Editing a nanobody against holo-[acyl-carrier-protein] synthase

The binder in this example covered a mostly helical surface of holo-[acyl-carrier-protein] synthase from Streptomycetaceae, together with a short stretch of strand and an adjoining loop. Hydrophobic and charged side chains lay close together across this surface.

The target sequence was: MPAAAEAGPPPGWANLGLDIVAADRVRELIDNHGERFLLRMLTERELADCRTDEGLNTLAVCGRIAAKEAAFKTLRVADTILPWLDIEVHRAPGGWPLIELHGRAAQLAEAAGISGITVSISHDAGYAAAVAAPIPVG

The starting binder, a 114-residue nanobody, was: DVQLQESGGGLVQAGGSLRLSCAASGSFDDFYDKGWWRQAPGKEREFVARIRLFGRIYLADSVKGRFTISIDSAENTLALQMNRLKPEDTAVYYCFAMVRDEYWGQGTQVTVSS

Computed backbone of the complex, before any changes:
């Protein structure tokens, strides 16, 4: 897995985003409000991707939430209100996570010269972490 | 539908402090994005501070070190503690919250005199 570690900083730094989510925080949210509450920040597809035959995989939910927040940080728009559903996490055929931008998030990325956002997600010890980086046009 | 009501604005001398509060018809712990924007006369509304899901706090560079945003769970209010106020902080301050849609309060005036 490649990639960015080889280069010195470009003129201007890449806008990395990082976020970490504890499974306990997601469990509390579900306990207090039920699983349908997650549809306020996850699409039906995203939530379905977190299900197994044994029920909802809480760490997978944590991964999507961390990925969305990490992606939000790469856009450098802390001063902008952005719907959670504008940043969707799904899986490539090979299983790695992919970011799809919709609506206002897509518009902000286009204006910033960003063709996409790359993301990596890892889980350990009851936490999920995500790191995201913008993919520049050209 | 979410209704928001700001309070705590007023006139204060430069260097002073104010605490703004925002009450909501729903629980602030359930909003995934909530915070404060402000608008000075003749200017566009600008970001001040926000709390995102799981307590992630963002502050505008112009207010870092001076303003603190918090939730009082017992009173279910979103607070903005404003210290070392400057004339440049003079504005109408708006509470916002987001579930799926944006909701805004009516605003409270803060005036900082020299």
């Amino acid at each position: 897995m490649p990639a960015a570690a080889e280069a010195g900083p470009p003129p201007g730094w890449a806008n990395l985003g990082l976020d970490i989510v504890a499974a306990d925080r997601v469990r509390e949210l579900i306990d207090n409000h039920g699983e349908r509450f997650l549809l306020r920040m996850l699409t039906e597809r995203e939530l379905a991707d977190c299900r197994t035959d044994e029920g909802l995989n809480t760490l997978a939910v944590c991964g999507r939430i961390a990925a969305k927040e990490a992606a939000f940080k790469t856009l450098r728009v802390a001063d902008t209100i952005l719907p959670w559903l504008d940043i969707e996490v799904h899986r490539a055929p090979g299983g790695w996570p992919l970011i799809e931008l919709h609506g206002r998030a897509a518009q902000l990325a286009e204006a910033a010269g960003i063709s996409g956002i790359t993301v990596s997600i890892s889980h350990d010890a009851g936490y999920a972490a995500a790191v995201a980086a913008p993919i520049p046009v050209g | 539908d979410v209704q928001l009501q700001e309070s705590g604005g007023g006139l204060v001398q430069a260097g002073g402090s104010l605490r703004l509060s925002c009450a909501a018809s729903g629980s602030f712990d359930d909003f995934y994005d909530k915070g404060w924007w402000r608008q000075a006369p003749g200017k566009e509304r600008e970001f001040v501070a926000r709390i995102r899901l799981f307590g992630r706090i963002y502050l505008a560079d112009s207010v870092k070190g001076r303003f603190t945003i918090s939730i009082d769970s017992a009173e279910n209010t979103l607070a903005l503690q404003m210290n070392r106020l400057k004339p440049e902080d003079t504005a109408v301050y708006y509470c916002f919250a987001m579930v799926r849609d944006e909701y805004w309060g009516q605003g409270t005036q803060v005036t900082v005199s020299s």

All structures and effects on binding were computed, not measured. Residues were numbered sequentially along each chain, without an antibody numbering scheme. Each design was made from, and compared with, the best sequence so far, called the parent sequence.

The first design combined Arg56→Ser and Tyr58→Val in the binder's CDR2 loop. Arg56 had formed a salt bridge with the target's Asp19, hydrogen-bonded to the Ile20 backbone and rested against Glu69. Tyr58 had hydrogen-bonded to Glu69 and touched Phe72 and Ala78. The variant was predicted to be affinity-lowering. Ser56 only grazed the target's Lys73, and Val58 its Ala78. The shorter side chains probably could not reach the acidic partners, although the cost of each edit could not be separated.

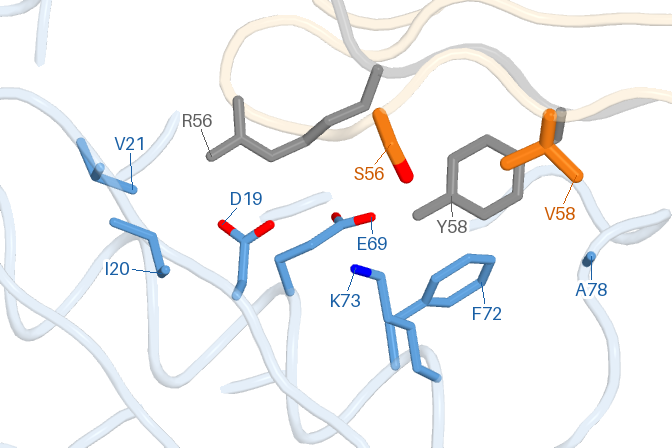
Arg56→Ser and Tyr58→Val near the target's Asp19, Ile20, Glu69 and Phe72, with old side chains in gray, new ones in orange and target residues in blue. These views use one predicted model apiece and draw its polar contacts as dashes; the description keeps to bonds found in a majority of the models.

The edit Tyr32→Asp lay in CDR1, where the tyrosine had touched the target's Arg40, Met41 and Trp84 and hydrogen-bonded to the Arg40 backbone. Against the target, it made for a worse binder in the prediction. Asp32 formed a salt bridge with Arg40 and still met Trp84, but lost Met41 and the backbone bond. The new charge pair apparently did not repay the cost of placing a small, charged group at a largely hydrophobic site.

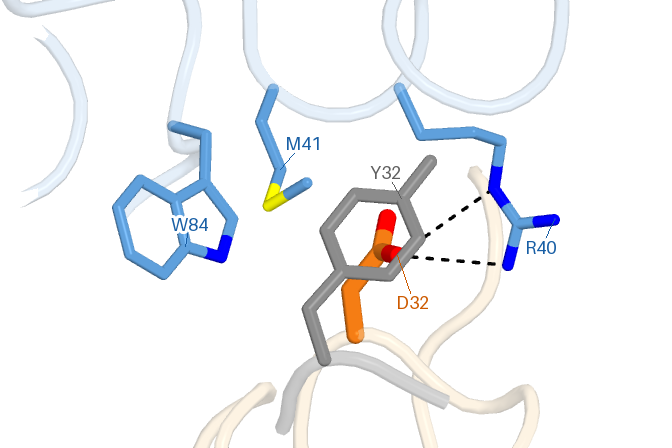
Tyr32→Asp beside the target's Arg40, Met41 and Trp84.

In CDR2, Arg50→Glu replaced a residue that had hydrogen-bonded to the backbone of the target's Ala78 and Thr80. With this edit, the binder was predicted to hold the target far less firmly. No reliable bound arrangement emerged. Arginine can donate hydrogen bonds to backbone carbonyls, whereas a carboxylate cannot, so the edit probably removed an anchor on this target loop.

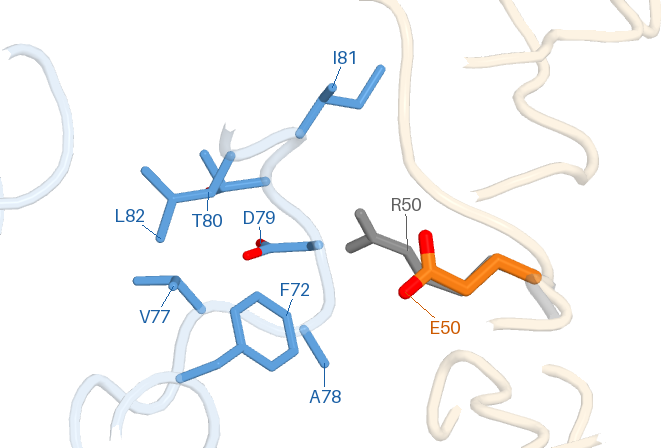
Arg50→Glu laid onto the parent's pose, beside the target loop from Val77 to Leu82.

The next design joined Phe54→Val in CDR2 with Arg100→Tyr in CDR3. Phe54 had nestled among the target's Val21, Arg25, Val26, Leu29 and Ile65, with a backbone hydrogen bond to Arg25, while Arg100 had only brushed Leu39 and Leu85. The pair was predicted to be strongly affinity-lowering. Val54 kept the backbone bond and touched the target's Met41 and Ile65, but lost Val21, Val26 and Leu29. Tyr100 found no lasting partner. An underfilled hydrophobic pocket was a plausible cause, though this design did not isolate it.

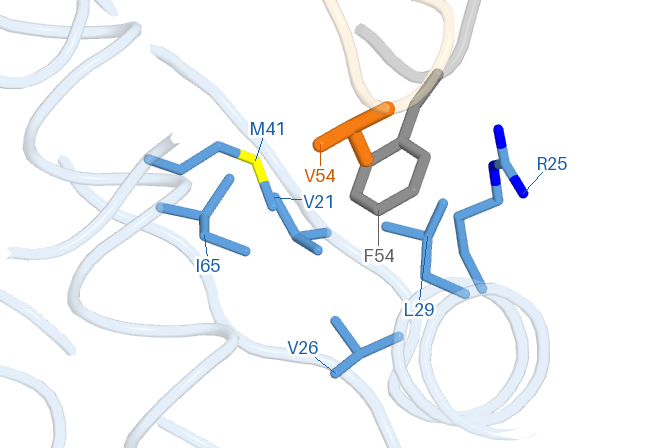
Phe54→Val among the target's Val21, Arg25, Val26, Leu29, Met41 and Ile65.

Arg100→Val, made alone, again removed the binder's glancing contacts with the target's Leu39 and Leu85. The edit made for an essentially unchanged binder in the model. Val100 settled against the target's Arg40. Position 100 seemed to lie at the rim of the interface, where one modest contact could replace another with little consequence.

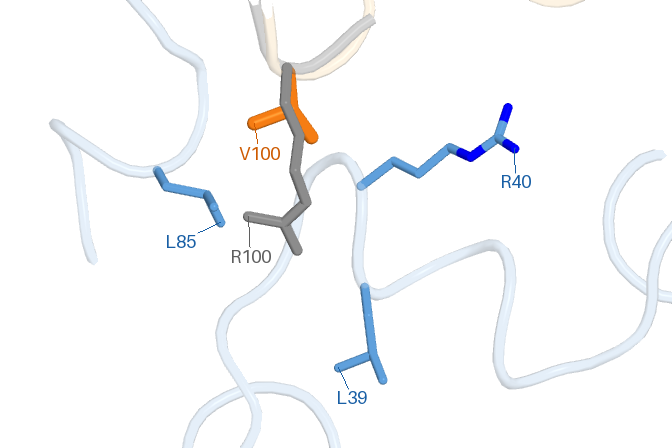
Arg100→Val near the target's Leu39, Arg40 and Leu85.

Tyr32→Arg and Tyr58→Arg were then combined. Tyr32 had rested against the target's Arg40, Met41 and Trp84, and Tyr58 had bonded to Glu69 beside Phe72 and Ala78. With both edits, the binder was expected to hold the target much less firmly. The complex could not be modelled with confidence, leaving no new contacts to interpret. A positive charge at binder position 32 may have suited neither the hydrophobic patch nor the target's Arg40, but either edit could have been responsible.

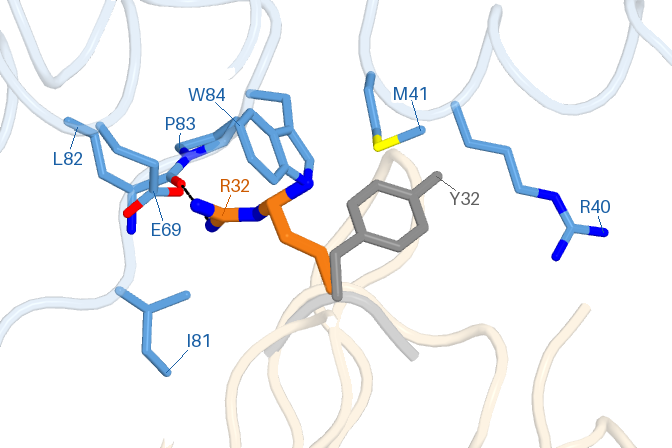
Tyr32→Arg with target residues including Arg40, Met41 and Trp84.

Another design paired Arg50→Glu with Arg52→Phe in CDR2. Arg50 had bonded to the target's backbone at Ala78 and Thr80, while Arg52 had formed a salt bridge with Glu69 and lain against Phe72 and Trp84. The variant was classed as sharply affinity-lowering in the prediction, and its placement on the target was uncertain. Because Arg50→Glu had done much the same alone, the result revealed little about phenylalanine at position 52.

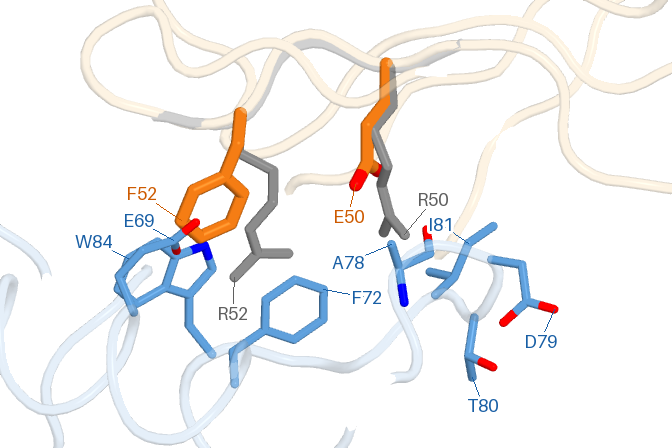
Arg50→Glu and Arg52→Phe laid onto the parent's pose, near the target's Glu69, Phe72, Ala78, Thr80 and Trp84.

Phe54→Trp and Tyr58→Ala altered both the ring in the target's pocket around Val21 and Leu29 and the ring that bonded to its Glu69. Against the target, the pair made for a worse predicted binder. Trp54 touched the same pocket residues as phenylalanine had, but without the backbone bond to Arg25, and Ala58 made no persistent contact. The binder's Arg56 gained a salt bridge with Glu69. Loss of the tyrosine's interactions was a likely contributor, although the bulkier tryptophan might also have carried a cost.

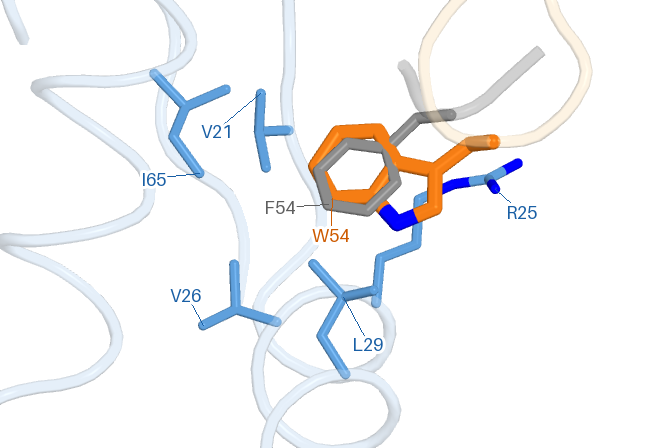
Phe54→Trp among the target's Val21, Arg25, Val26, Leu29 and Ile65.

The single edit Arg52→Pro replaced the side chain that paired with the target's Glu69 and leaned on Phe72 and Trp84. With it, the binder held the target far more weakly in the prediction, and no dependable complex was obtained. Proline lacks arginine's charge and reach, and it also constrains the backbone. The loss could therefore have reflected missing contacts, a distorted CDR2 or both.

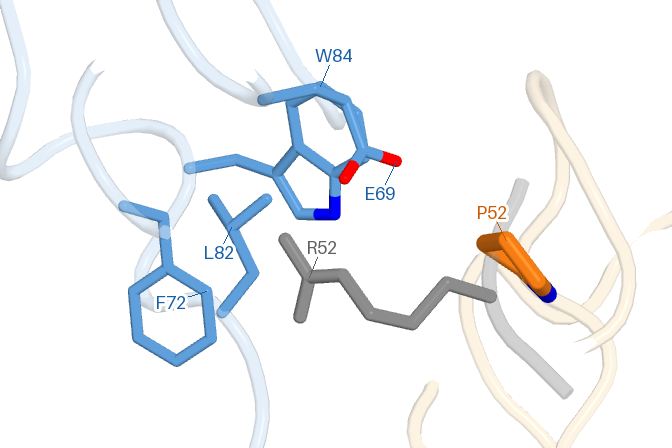
Arg52→Pro near the target's Glu69, Phe72, Leu82 and Trp84.

Leu53→Ala in CDR2 was combined with Phe96→Trp at the base of CDR3. Leu53 had touched the target's Met41, Ile65 and Trp84, and Phe96 its Ile81. The variant was predicted to be roughly affinity-preserving. Ala53 retained only Trp84, while Trp96 stayed against Ile81. Elsewhere, the binder's Tyr32 gained a backbone hydrogen bond to Trp84, and its Met98 reached Pro83. Either both positions were tolerant or small gains and losses cancelled.

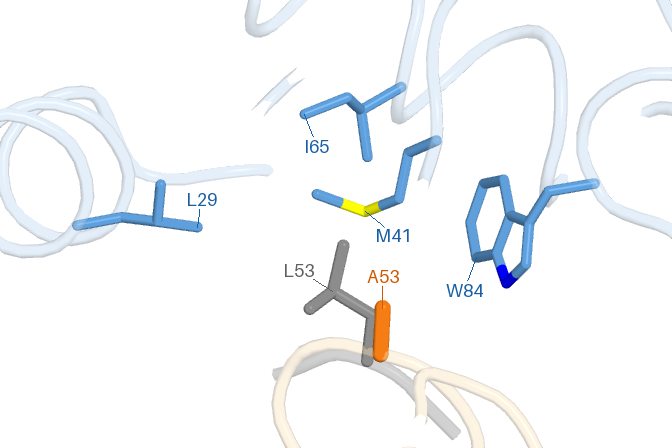
Leu53→Ala near the target's Leu29, Met41, Ile65 and Trp84.

The following design carried Asp30→Gln in CDR1 and Leu53→Phe. Asp30 had hydrogen-bonded to the target's His33 and touched Phe37, while Leu53 had met Met41, Ile65 and Trp84. Together, the edits made for a binder of about the same computed strength. Gln30 bonded to the target's Arg40 instead, and Phe53 added Leu29 to the leucine's contacts. Since designs with a smaller and a larger residue had fared alike, side-chain size at position 53 appeared to matter little.

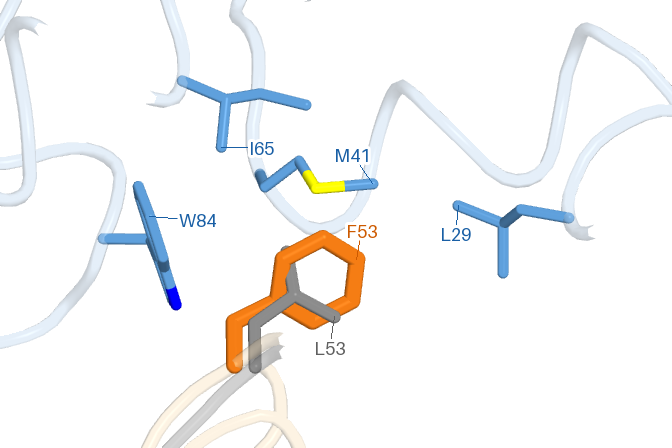
Leu53→Phe among the target's Leu29, Met41, Ile65 and Trp84.

Tyr32→Phe removed only the hydroxyl from the residue that lay against the target's Arg40, Met41 and Trp84 and bonded to the Arg40 backbone. With this edit, the binder was predicted to hold the target more firmly. Phe32 lost the hydrogen bond but kept those neighbors and added the target's Phe37, while the binder's Met98 reached Pro83. The site probably preferred a nonpolar group, since a buried hydroxyl must give up water and its new bond may not cover that cost. This design became the parent sequence.

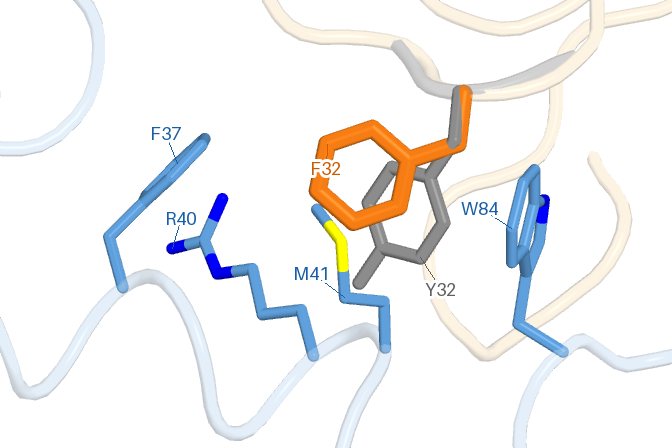
Tyr32→Phe among the target's Phe37, Arg40, Met41 and Trp84.

On this parent, Arg100→Asp reversed the charge of a residue that skimmed the target's Leu39, Arg40 and Leu85. The variant was computed to be approximately affinity-preserving and was not carried forward. Asp100 formed a salt bridge with the target's Arg40. At the rim, competition from water probably left such a pair with little net value.

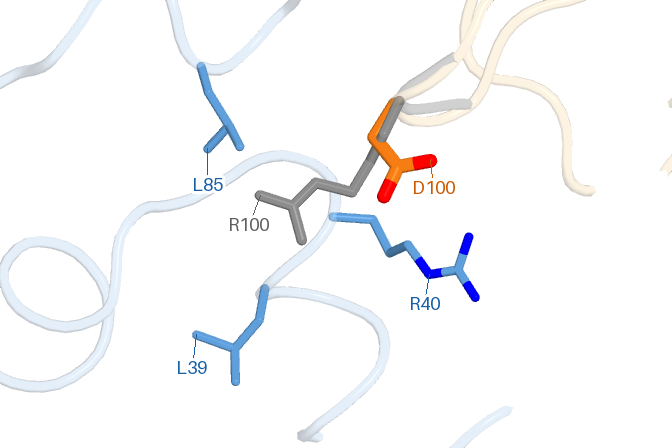
Arg100→Asp near the target's Leu39, Arg40 and Leu85.

Asp29→Lys and Phe32→Leu were made together in CDR1. Asp29 had no consistent contact with the target, whereas Phe32 had touched its Phe37, Arg40, Met41 and Trp84. Against the target, the pair made for a better binder in the prediction. Lys29 only brushed the target's Asn32. The binder's Leu32 gave up Phe37, kept the other neighbors and gained a backbone hydrogen bond to Trp84. Leucine may have fitted the hydrophobic patch more comfortably, but neither edit was tested alone. Both passed into the new parent sequence.

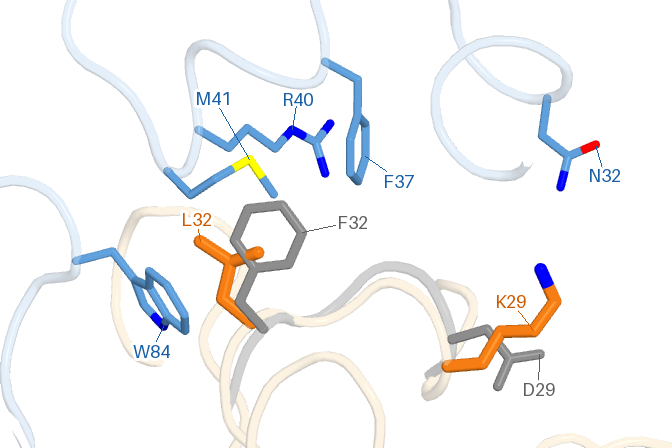
Phe32→Leu and Asp29→Lys near the target's Asn32, Phe37, Arg40, Met41 and Trp84.

In CDR3, Val99→Leu was combined with Arg100→Asp. Val99 had rested against the target's Arg40, and Arg100 had lightly touched Leu39 and Leu85. With these edits, the binder was expected to hold the target about as firmly as before. Leu99 extended to the target's Phe37, while Asp100 merely grazed Arg40. Added contact along this edge again seemed to count for little, and the parent was retained.

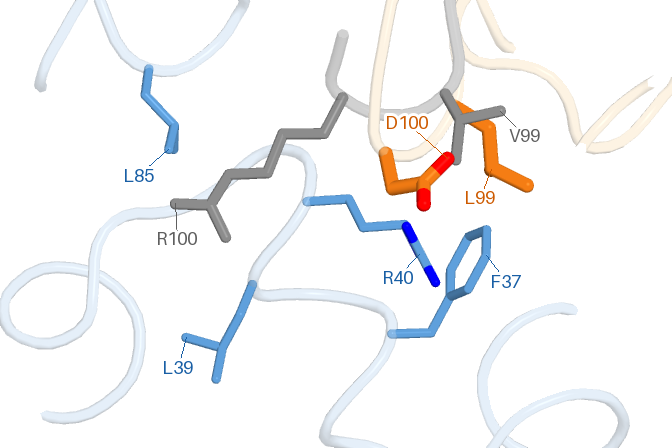
Val99→Leu and Arg100→Asp near the target's Phe37, Leu39, Arg40 and Leu85.

Arg50→Gly and Arg52→Gln replaced the arginines that engaged the target's Ala78 and Thr80 backbone and its Glu69, Phe72 and Trp84. The variant was predicted to be severely affinity-lowering. Gly50 made no stable contact, Gln52 touched the target's Leu82, and the binder shifted position. Its Lys29 found a salt bridge with the target's Glu28, but its Leu32 lost the bond to Trp84 and its Trp37 left Ile81. The arginines had probably helped to fix the orientation of the whole binder.

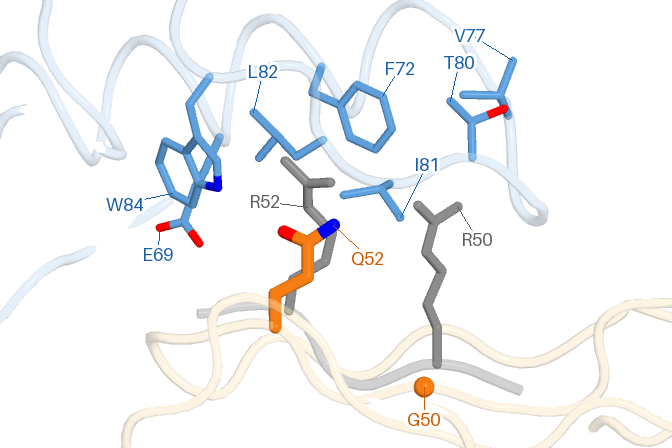
Arg52→Gln and Arg50→Gly near the target's Glu69, Phe72, Thr80, Leu82 and Trp84.

Phe54→Leu exchanged the ring lying among the target's Val21, Arg25, Val26, Leu29 and Ile65 for a branched side chain. The edit made for a worse binder in the model. Leu54 kept only Val21 and Arg25. Hydrophobicity alone was apparently insufficient here, and the pocket seemed to need phenylalanine's reach and shape.

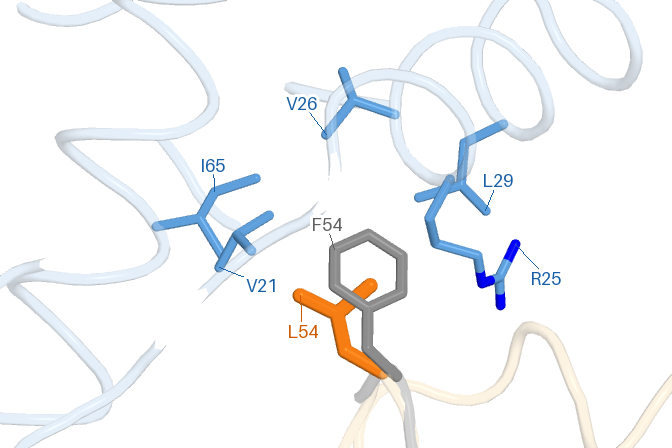
Phe54→Leu among the target's Val21, Arg25, Val26, Leu29 and Ile65.

The best design overall carried Asp29→Lys and Tyr32→Leu, the latter reached by way of phenylalanine. It was predicted to bind better than the starting nanobody, and its interface was modelled with confidence.

Its sequence was: DVQLQESGGGLVQAGGSLRLSCAASGSFKDFLDKGWWRQAPGKEREFVARIRLFGRIYLADSVKGRFTISIDSAENTLALQMNRLKPEDTAVYYCFAMVRDEYWGQGTQVTVSS

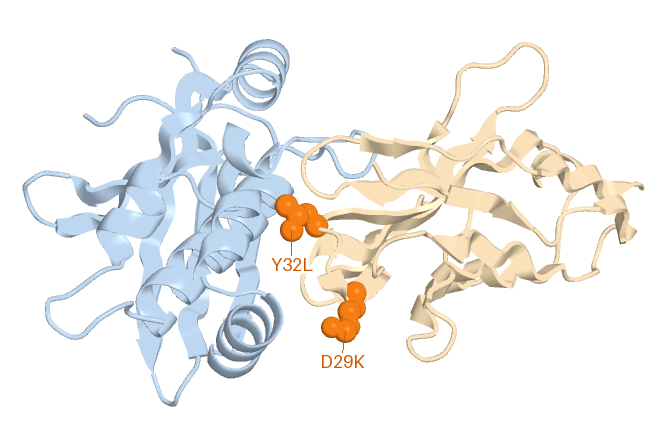
The final complex, with the target in pale blue, the binder in pale orange and the side chains that differ from the start as orange spheres.

For this target, the predictions favored a CDR2 that kept Arg50 to bond with the target's loop backbone, Arg52 to pair with its Glu69, and Phe54 to fill its hydrophobic pocket. They also favored retaining the binder's Arg56 and Tyr58, facing the target's Asp19 and Glu69, although these were never edited singly. Binder position 32 did best with a nonpolar side chain, phenylalanine or leucine (the latter alongside Lys29), against the target's Met41 and Trp84. The binder's Trp37, Phe96 and Trp104 surrounded the target's Ile81, but their importance was not isolated, while positions 30, 53, 99 and 100 appeared tolerant. The predictions argued against a charge at position 32, a smaller side chain at 54, and any loss of the arginines at 50 and 52.